# Editing a nanobody against a bacterial DUF3224 domain-containing protein

Target, the DUF3224 domain-containing protein: MSTSATGQFDTISWDEHPFGEANGGSKLARATVTNVFRGDIEGRGTLEYLMVYHDDESATFIGLEQVVGRLADREGSFVLQHSGTYRDSVATGTWTVVPGSGTGDLSGLTGEGSFEARHGQPATYTLRLTLD

Starting nanobody binder, numbered sequentially: EVQLVESGGGLVQPGGSLRLSCAASGGTLSLHTVGWFRQAPGKEREFVAAIVFFYEVTAYADSVKGRFTISADNSKNTAYLQMNSLKPEDTAVYYCAKGYGDDFADWGQGTLVTVSS

Backbone model:
């Protein structure tokens, strides 16, 4: 059964530490981030990002986010794999539900999706999800 | 290169308020953390407040929590520090800095705040 989930999330904490530098002046950083999800997903995400800041004022990032909460009337948790970029004051990313990561009523959850974030606004997301 | 220019310092009585500005040119603040630091005569420079510009997530030193507010205006490429309930202990040169996370690489020249009766 495939379904669509849409909504917003707010970033409520961002704890970032540089850990390296690539040739050509790019910076490497990690961040521990907390997100609050609303809409079709209601819950809290704990996210670890790894980021490359490029010297043209863009960034590339990957991460894993454990989301704990509810998708409609199903309670549990799942892990989102993030991959994305920041460019021109917009962050965009793609999500994959890590297969086998679902717990509780979300056991067997799979899916793919995306998000978009702009300065000072909640991020918007869309997921296409498959249960069972 | 990014240049940071602080403004808004001055002389104020205890209990008063000041608003500092940190305007950036030559690059955007949007991917950066912007911090305010201060240095009193004879003391080491200390952290005051920071903002992760894109998400507007803030952090404060314990000594200023509840009295100071850091904010961001992306359209003006400017960060602000609103300082309320000022005390003589807040007297210092205030510096704006930017960087990635807690690694601040670019610094302004500073603006003097004097809290004195």
């Amino acid at each position: 059964m495939s379904t669509s989930a849409t909504g917003q999330f707010d970033t409520i904490s961002w704890d970032e530490h540089p850990f390296g530098e690539a040739n050509g002046g790019s910076k490497l950083a990690r961040a521990t981030v907390t997100n609050v999800f609303r809409g079709d997903i209601e819950g809290r995400g704990t996210l670890e990002y790894l980021m490359v800041y490029h010297d043209d004022e863009s960034a590339t990032f990957i991460g894993l986010e454990q989301v704990v909460g509810r998708l409609a009337d199903r309670e549990g948790s799942f892990v989102l794999q993030h991959s994305g970029t920041y460019r021109d004051s917009v962050a965009t990313g793609t999500w994959t539900v890590v297969p086998g990561s679902g717990t509780g009523d979300l056991s067997g959850l799979t899916g793919e999706g995306s998000f978009e974030a702009r300065h000072g606004q909640p991020a918007t997301y869309t997921l296409r999800l498959t249960l069972d | 290169e990014v240049q940071l220019v602080e403004s808004g310092g001055g002389l104020v009585q205890p209990g008063g308020s000041l608003r500092l500005s940190c305007a950036a040119s030559g690059g955007t603040l949007s991917l950066h953390t912007v911090g305010w630091f201060r240095q009193a005569p004879g003391k080491e420079r200390e952290f005051v407040a920071a903002i992760v510009f894109f998400y507007e997530v803030t952090a404060y030193a314990d000594s200023v929590k509840g009295r100071f507010t850091i904010s961001a205006d992306n359209s003006k490429n400017t960060a602000y520090l609103q300082m309320n309930s000022l005390k003589p202990e807040d007297t210092a040169v205030y510096y704006c800095a930017k960087g990635y996370g807690d690694d601040f690489a670019d610094w302004g020249q500073g603006t003097l705040v004097t809290v004195s009766s």

All structures and binding outcomes here are computed predictions, not laboratory measurements.

## Candidate 1: F54W+V57I+D103F

In the binder's CDR2 loop, F54 lies against target Y86, A91 and A117 through G120, and V57 against target I12, S13 and W14. In CDR3, D103 touches target P18. What does F54W+V57I+D103F do to predicted affinity?

Result: It lowers it sharply, leaving no reliable bound structure. Tryptophan may be too bulky here, but no single edit can be blamed. The starting design remains the baseline.

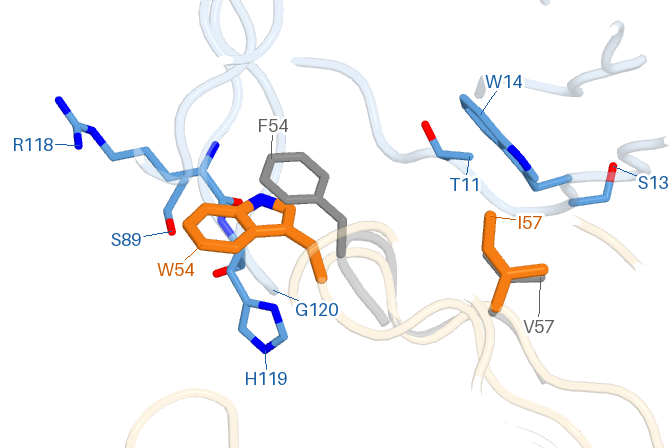
F54W+V57I overlaid on the baseline pose near target W14 and H119, with old side chains gray, new ones orange and target residues blue. Only one of the repeated predictions is pictured each time, with dashes for its possible hydrogen bonds; the text goes by what most predictions agree on, which may be fewer bonds.

## Candidate 2: L31S

Binder L31, in CDR1, nestles against target Y53, E57, S58 and Y86. What is the expected effect of L31S on binding?

Result: It is expected to diminish binding greatly, so L31 stays. Of those partners, serine keeps only Y86. It is probably too small and polar to fill the space beside the target's tyrosines.

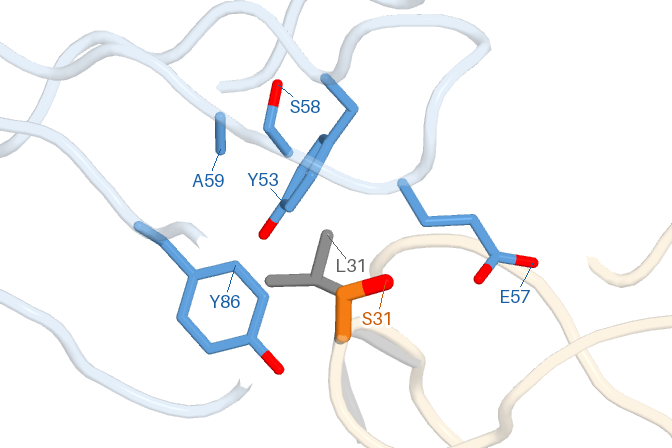
L31S beside target Y53, E57, S58 and Y86.

## Candidate 3: F54L

Binder F54 contacts target Y86, A91, A117, R118 and H119, and its backbone hydrogen-bonds to that of target G120. With F54L, is binding predicted to drop?

Result: Yes, it is predicted to drop, and F54 stays. Leucine loses target A91, A117 and the G120 bond, suggesting that the flat ring fills this site better than a branched chain.

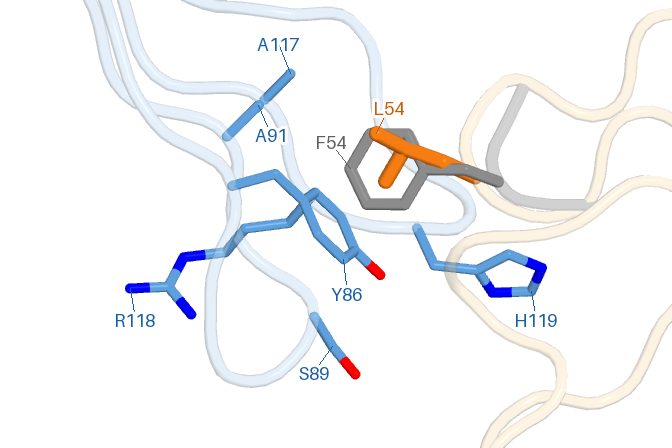
F54L among target Y86, A91, A117 and H119.

## Candidate 4: D102E

Binder D102, in CDR3, hydrogen-bonds to target H17. Is the binder predicted to be worse than the baseline after D102E?

Result: Yes, modelled binding is worse, so D102 stays. Glutamate loses the bond and only grazes target E16, although binder D103 gains a salt bridge to target K27. With charge unchanged, the extra length is the likely problem.

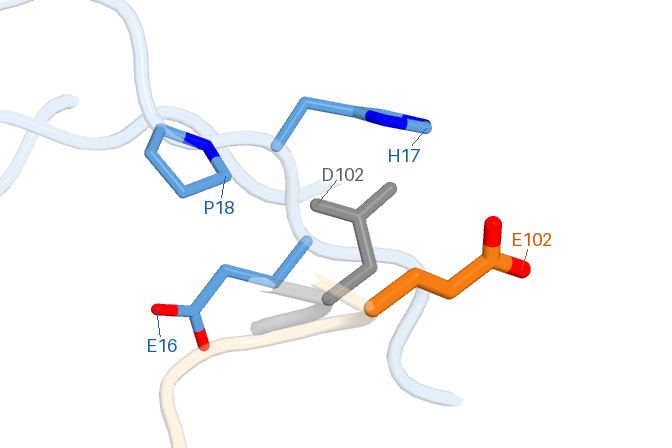
D102E near target E16, H17 and P18.

## Candidate 5: T28Y+Y100M+D102Y

Binder T28, in CDR1, touches target E57 and makes a backbone hydrogen bond with it. In CDR3, Y100 rests on target K27 and Y53, while D102 bonds to target H17. What does T28Y+Y100M+D102Y do to predicted affinity?

Result: It lowers it greatly, and the baseline stands. No dependable complex emerges, so contacts cannot show which edit is responsible.

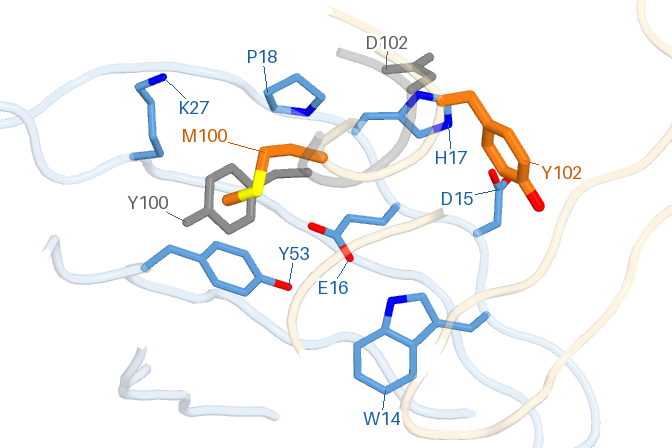
Y100M+D102Y near target H17, K27 and Y53.

## Candidate 6: G101M

Binder G101, in CDR3, just brushes target E16. How is G101M expected to affect binding?

Result: It is expected to weaken binding severely, with no trustworthy pose, so G101 stays. The loop may need glycine's flexibility or lack room for a side chain.

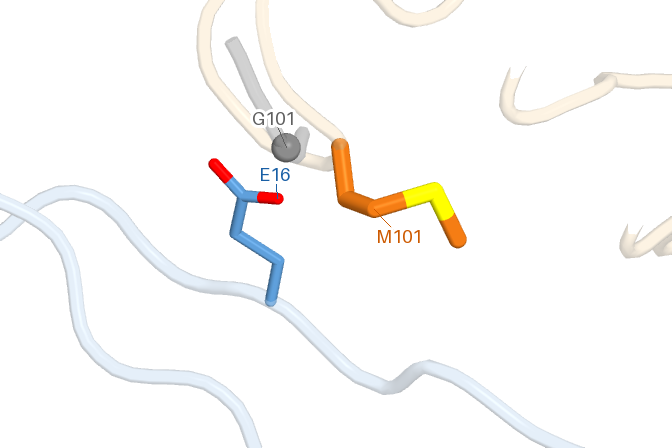
G101M overlaid on the baseline pose beside target E16.

## Candidate 7: F54H+V57L+D103L

Binder F54 occupies the site around target Y86 and H119, binder V57 covers target I12 through W14, and binder D103 meets target P18. Assuming F54H+V57L+D103L, is binding predicted to drop?

Result: Yes, it is predicted to drop steeply, and the edits are discarded. The binder cannot be placed reliably. Histidine may be too polar to replace phenylalanine here, though the other edits could contribute.

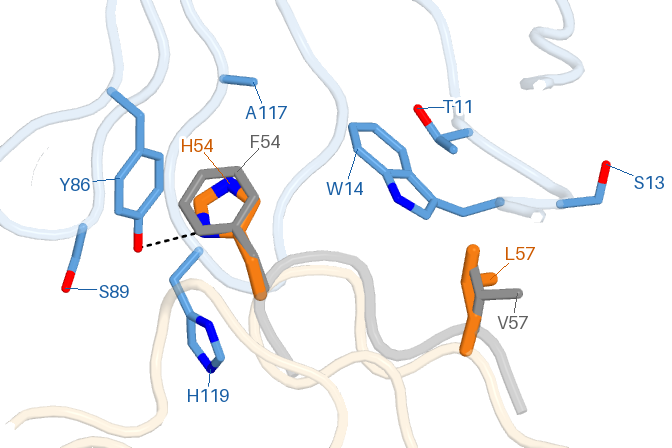
F54H+V57L near target S13, W14, Y86 and H119.

## Candidate 8: Y55D

Binder Y55, in CDR2, leans on target strand residues T11 and W14. Does Y55D make a worse predicted binder than the baseline?

Result: Yes, far worse, with no convincing bound model, so Y55 stays. A short, charged aspartate probably cannot replace a ring against tryptophan's broad, nonpolar surface.

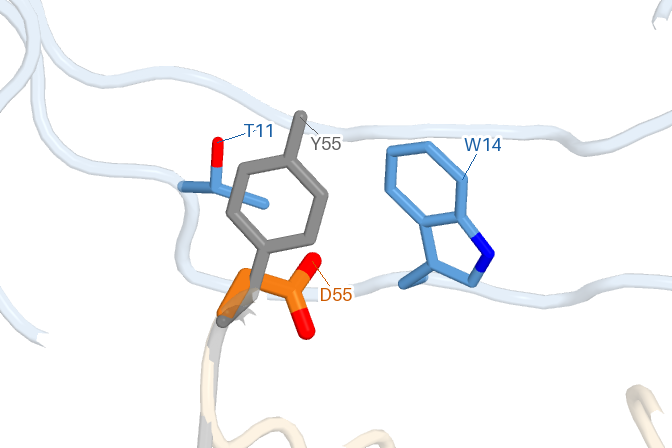
Y55D overlaid on the baseline pose beside target T11 and W14.

## Candidate 9: D102F

Binder D102 offers a small, acidic hydrogen-bond partner to target H17. What does D102F do to computed affinity?

Result: It lowers it, and D102 is retained. Phenylalanine's side chain cannot make the bond and only skims target E16. As with glutamate, losing target H17 is a plausible cause.

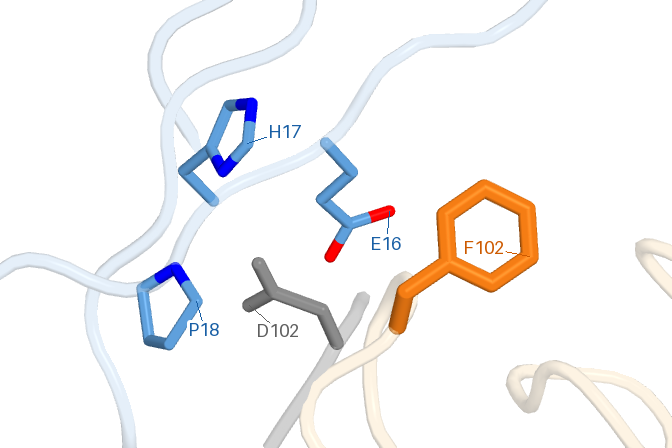
D102F near target E16, H17 and P18.

## Candidate 10: T28S+V57I+Y100L

Binder T28 meets target E57, binder V57 lies along target I12 through W14, and binder Y100 contacts target K27 and Y53. What is the expected effect of T28S+V57I+Y100L?

Result: It is expected to enhance binding, and this candidate becomes the baseline. Binder S28 keeps the backbone bond, and I57 gains target T11 while leaving W14. Binder L100 adds target E16 and P18 to tyrosine's partners. Elsewhere, binder L31 loses target E57 and S58, and binder F53 stops packing against target H119. Better nonpolar fit along the strands may outweigh those losses, but no edit is isolated.

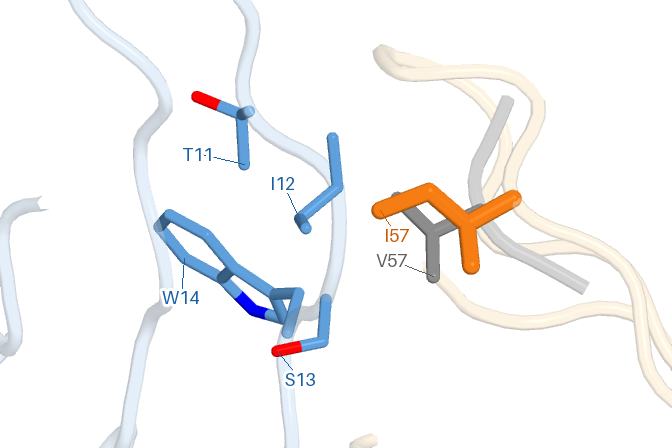
V57I beside target T11, I12, S13 and W14.

## Candidate 11: L31F

Binder L31 now sits against target Y53 and Y86. If L31F is introduced, is binding predicted to drop?

Result: Yes, it is predicted to fall sharply, without a reliable pose, so L31 stays. Since serine also fares badly, the site seems to need a nonpolar group of about leucine's size.

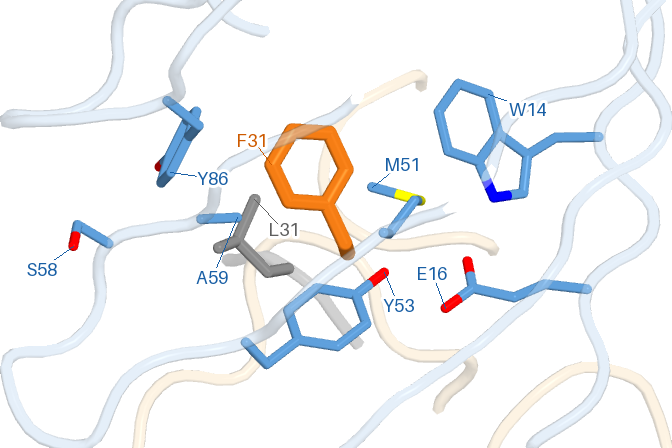
L31F near target M51, Y53 and Y86.

## Candidate 12: S28K+Y55H+I57V

Binder S28 makes a backbone bond with target E57, binder Y55 touches target T11 and W14, and binder I57 spans target T11 through S13. Is predicted binding worse than the baseline's after S28K+Y55H+I57V?

Result: No, it is predicted to be about the same, and the baseline is kept. Binder K28 touches target E57 without the bond, binder H55 keeps tyrosine's partners, and binder V57 loses target T11. Gains elsewhere, including a hydrogen bond from binder S30 to target Y86, may compensate.

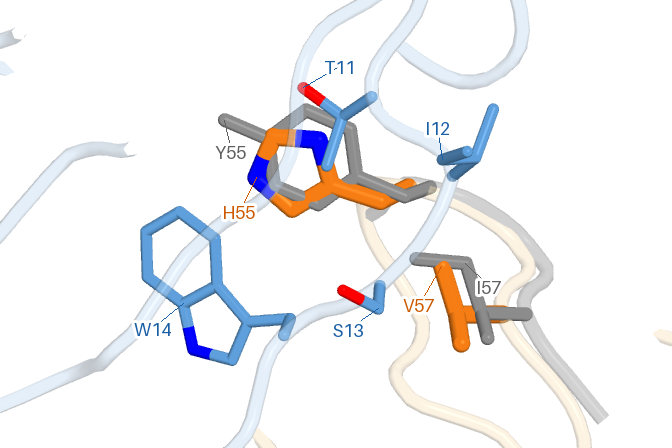
Y55H+I57V along target T11 through W14.

## Candidate 13: Y55T+L100N+D103F

Binder Y55 covers target T11 and W14. Binder L100 reaches target E16, P18, K27 and Y53, sharing P18 with binder D103. What does Y55T+L100N+D103F do to predicted affinity?

Result: It lowers it drastically, leaving no credible complex, and the baseline holds. Trading a ring and a leucine for small polar groups may remove important packing, though the edits' effects cannot be separated.

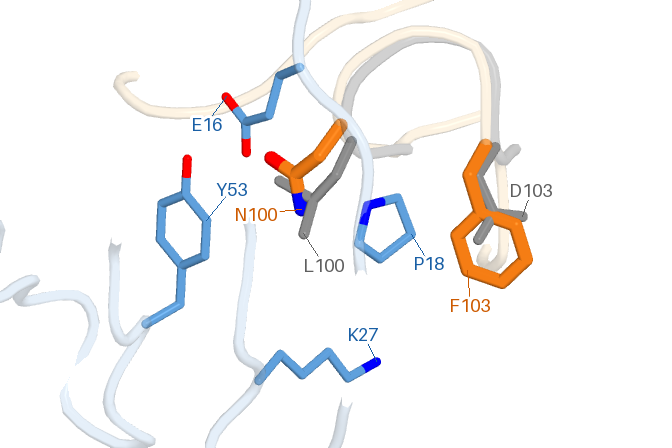
L100N+D103F near target E16, P18, K27 and Y53.

## Candidate 14: Y55F

Binder Y55 sets a hydroxyl-bearing ring against target T11 and W14. What effect is expected from Y55F, which removes the hydroxyl?

Result: It is expected to enhance binding, and F55 joins the baseline. The partners are unchanged, so contacts do not explain the gain. Perhaps the ring supplies the packing, while the hydroxyl is costly to take out of water.

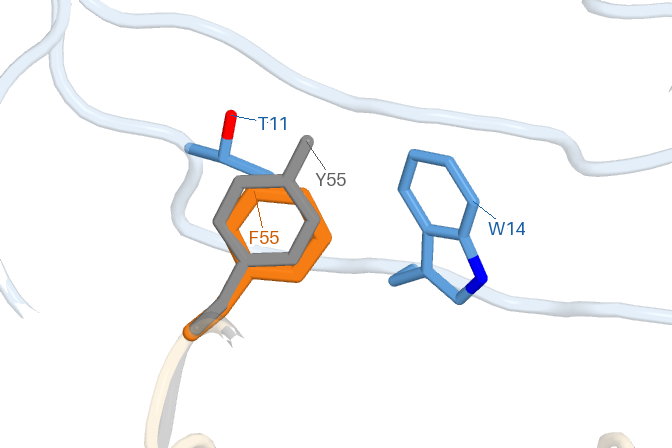
Y55F against target T11 and W14.

## Candidate 15: S30D

In the current baseline, binder S30 of CDR1 makes only glancing contact with target Y86. With S30D, is binding predicted to drop?

Result: No, it is predicted to rise, and the edit is kept. Binder D30 rests against target Y86 and hydrogen-bonds to both it and target H119. The carboxylate probably helps by bridging a target strand and loop.

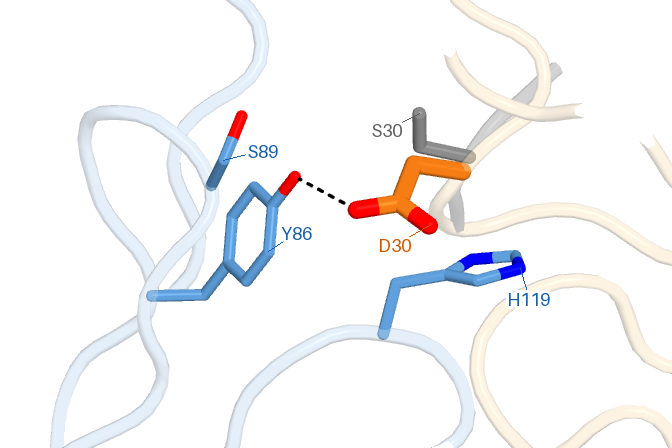
S30D near target Y86, S89 and H119.

## What does this target want from a binder?

The best design carries T28S+S30D+Y55F+V57I+Y100L. It is predicted to bind far better than the start, with a confidently modelled interface.

Its sequence: EVQLVESGGGLVQPGGSLRLSCAASGGSLDLHTVGWFRQAPGKEREFVAAIVFFFEITAYADSVKGRFTISADNSKNTAYLQMNSLKPEDTAVYYCAKGLGDDFADWGQGTLVTVSS

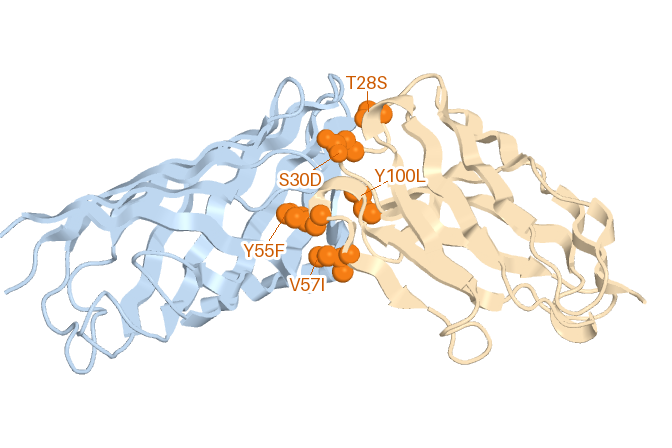
The whole final complex, with the target pale blue, the binder pale orange and side chains that differ from the start as orange spheres.

Around target Y86 and H119, the predictions favor phenylalanine at binder position 54 and aspartate at 30, with leucine at 31 against target Y53 and Y86. Binder F53, E56 and N74 also contact target H119, and binder V52 contacts target W14, but alternatives at these positions are untested.

Along target T11 through W14, they favor an aromatic ring at binder position 55, preferably phenylalanine. Binder I57 on that strand, L100 near target P18 and K27, and S28 beside target E57 are supported only as a set.

In CDR3, the predictions favor keeping G101 and D102, although the latter's bond to target H17 is not among the final contacts. Binder D103 remains against target P18; its replacements all come with other edits, so its importance is uncertain.

The predictions argue against serine or phenylalanine at binder position 31, leucine at 54, small polar residues at 55, methionine at 101 and larger side chains at 102.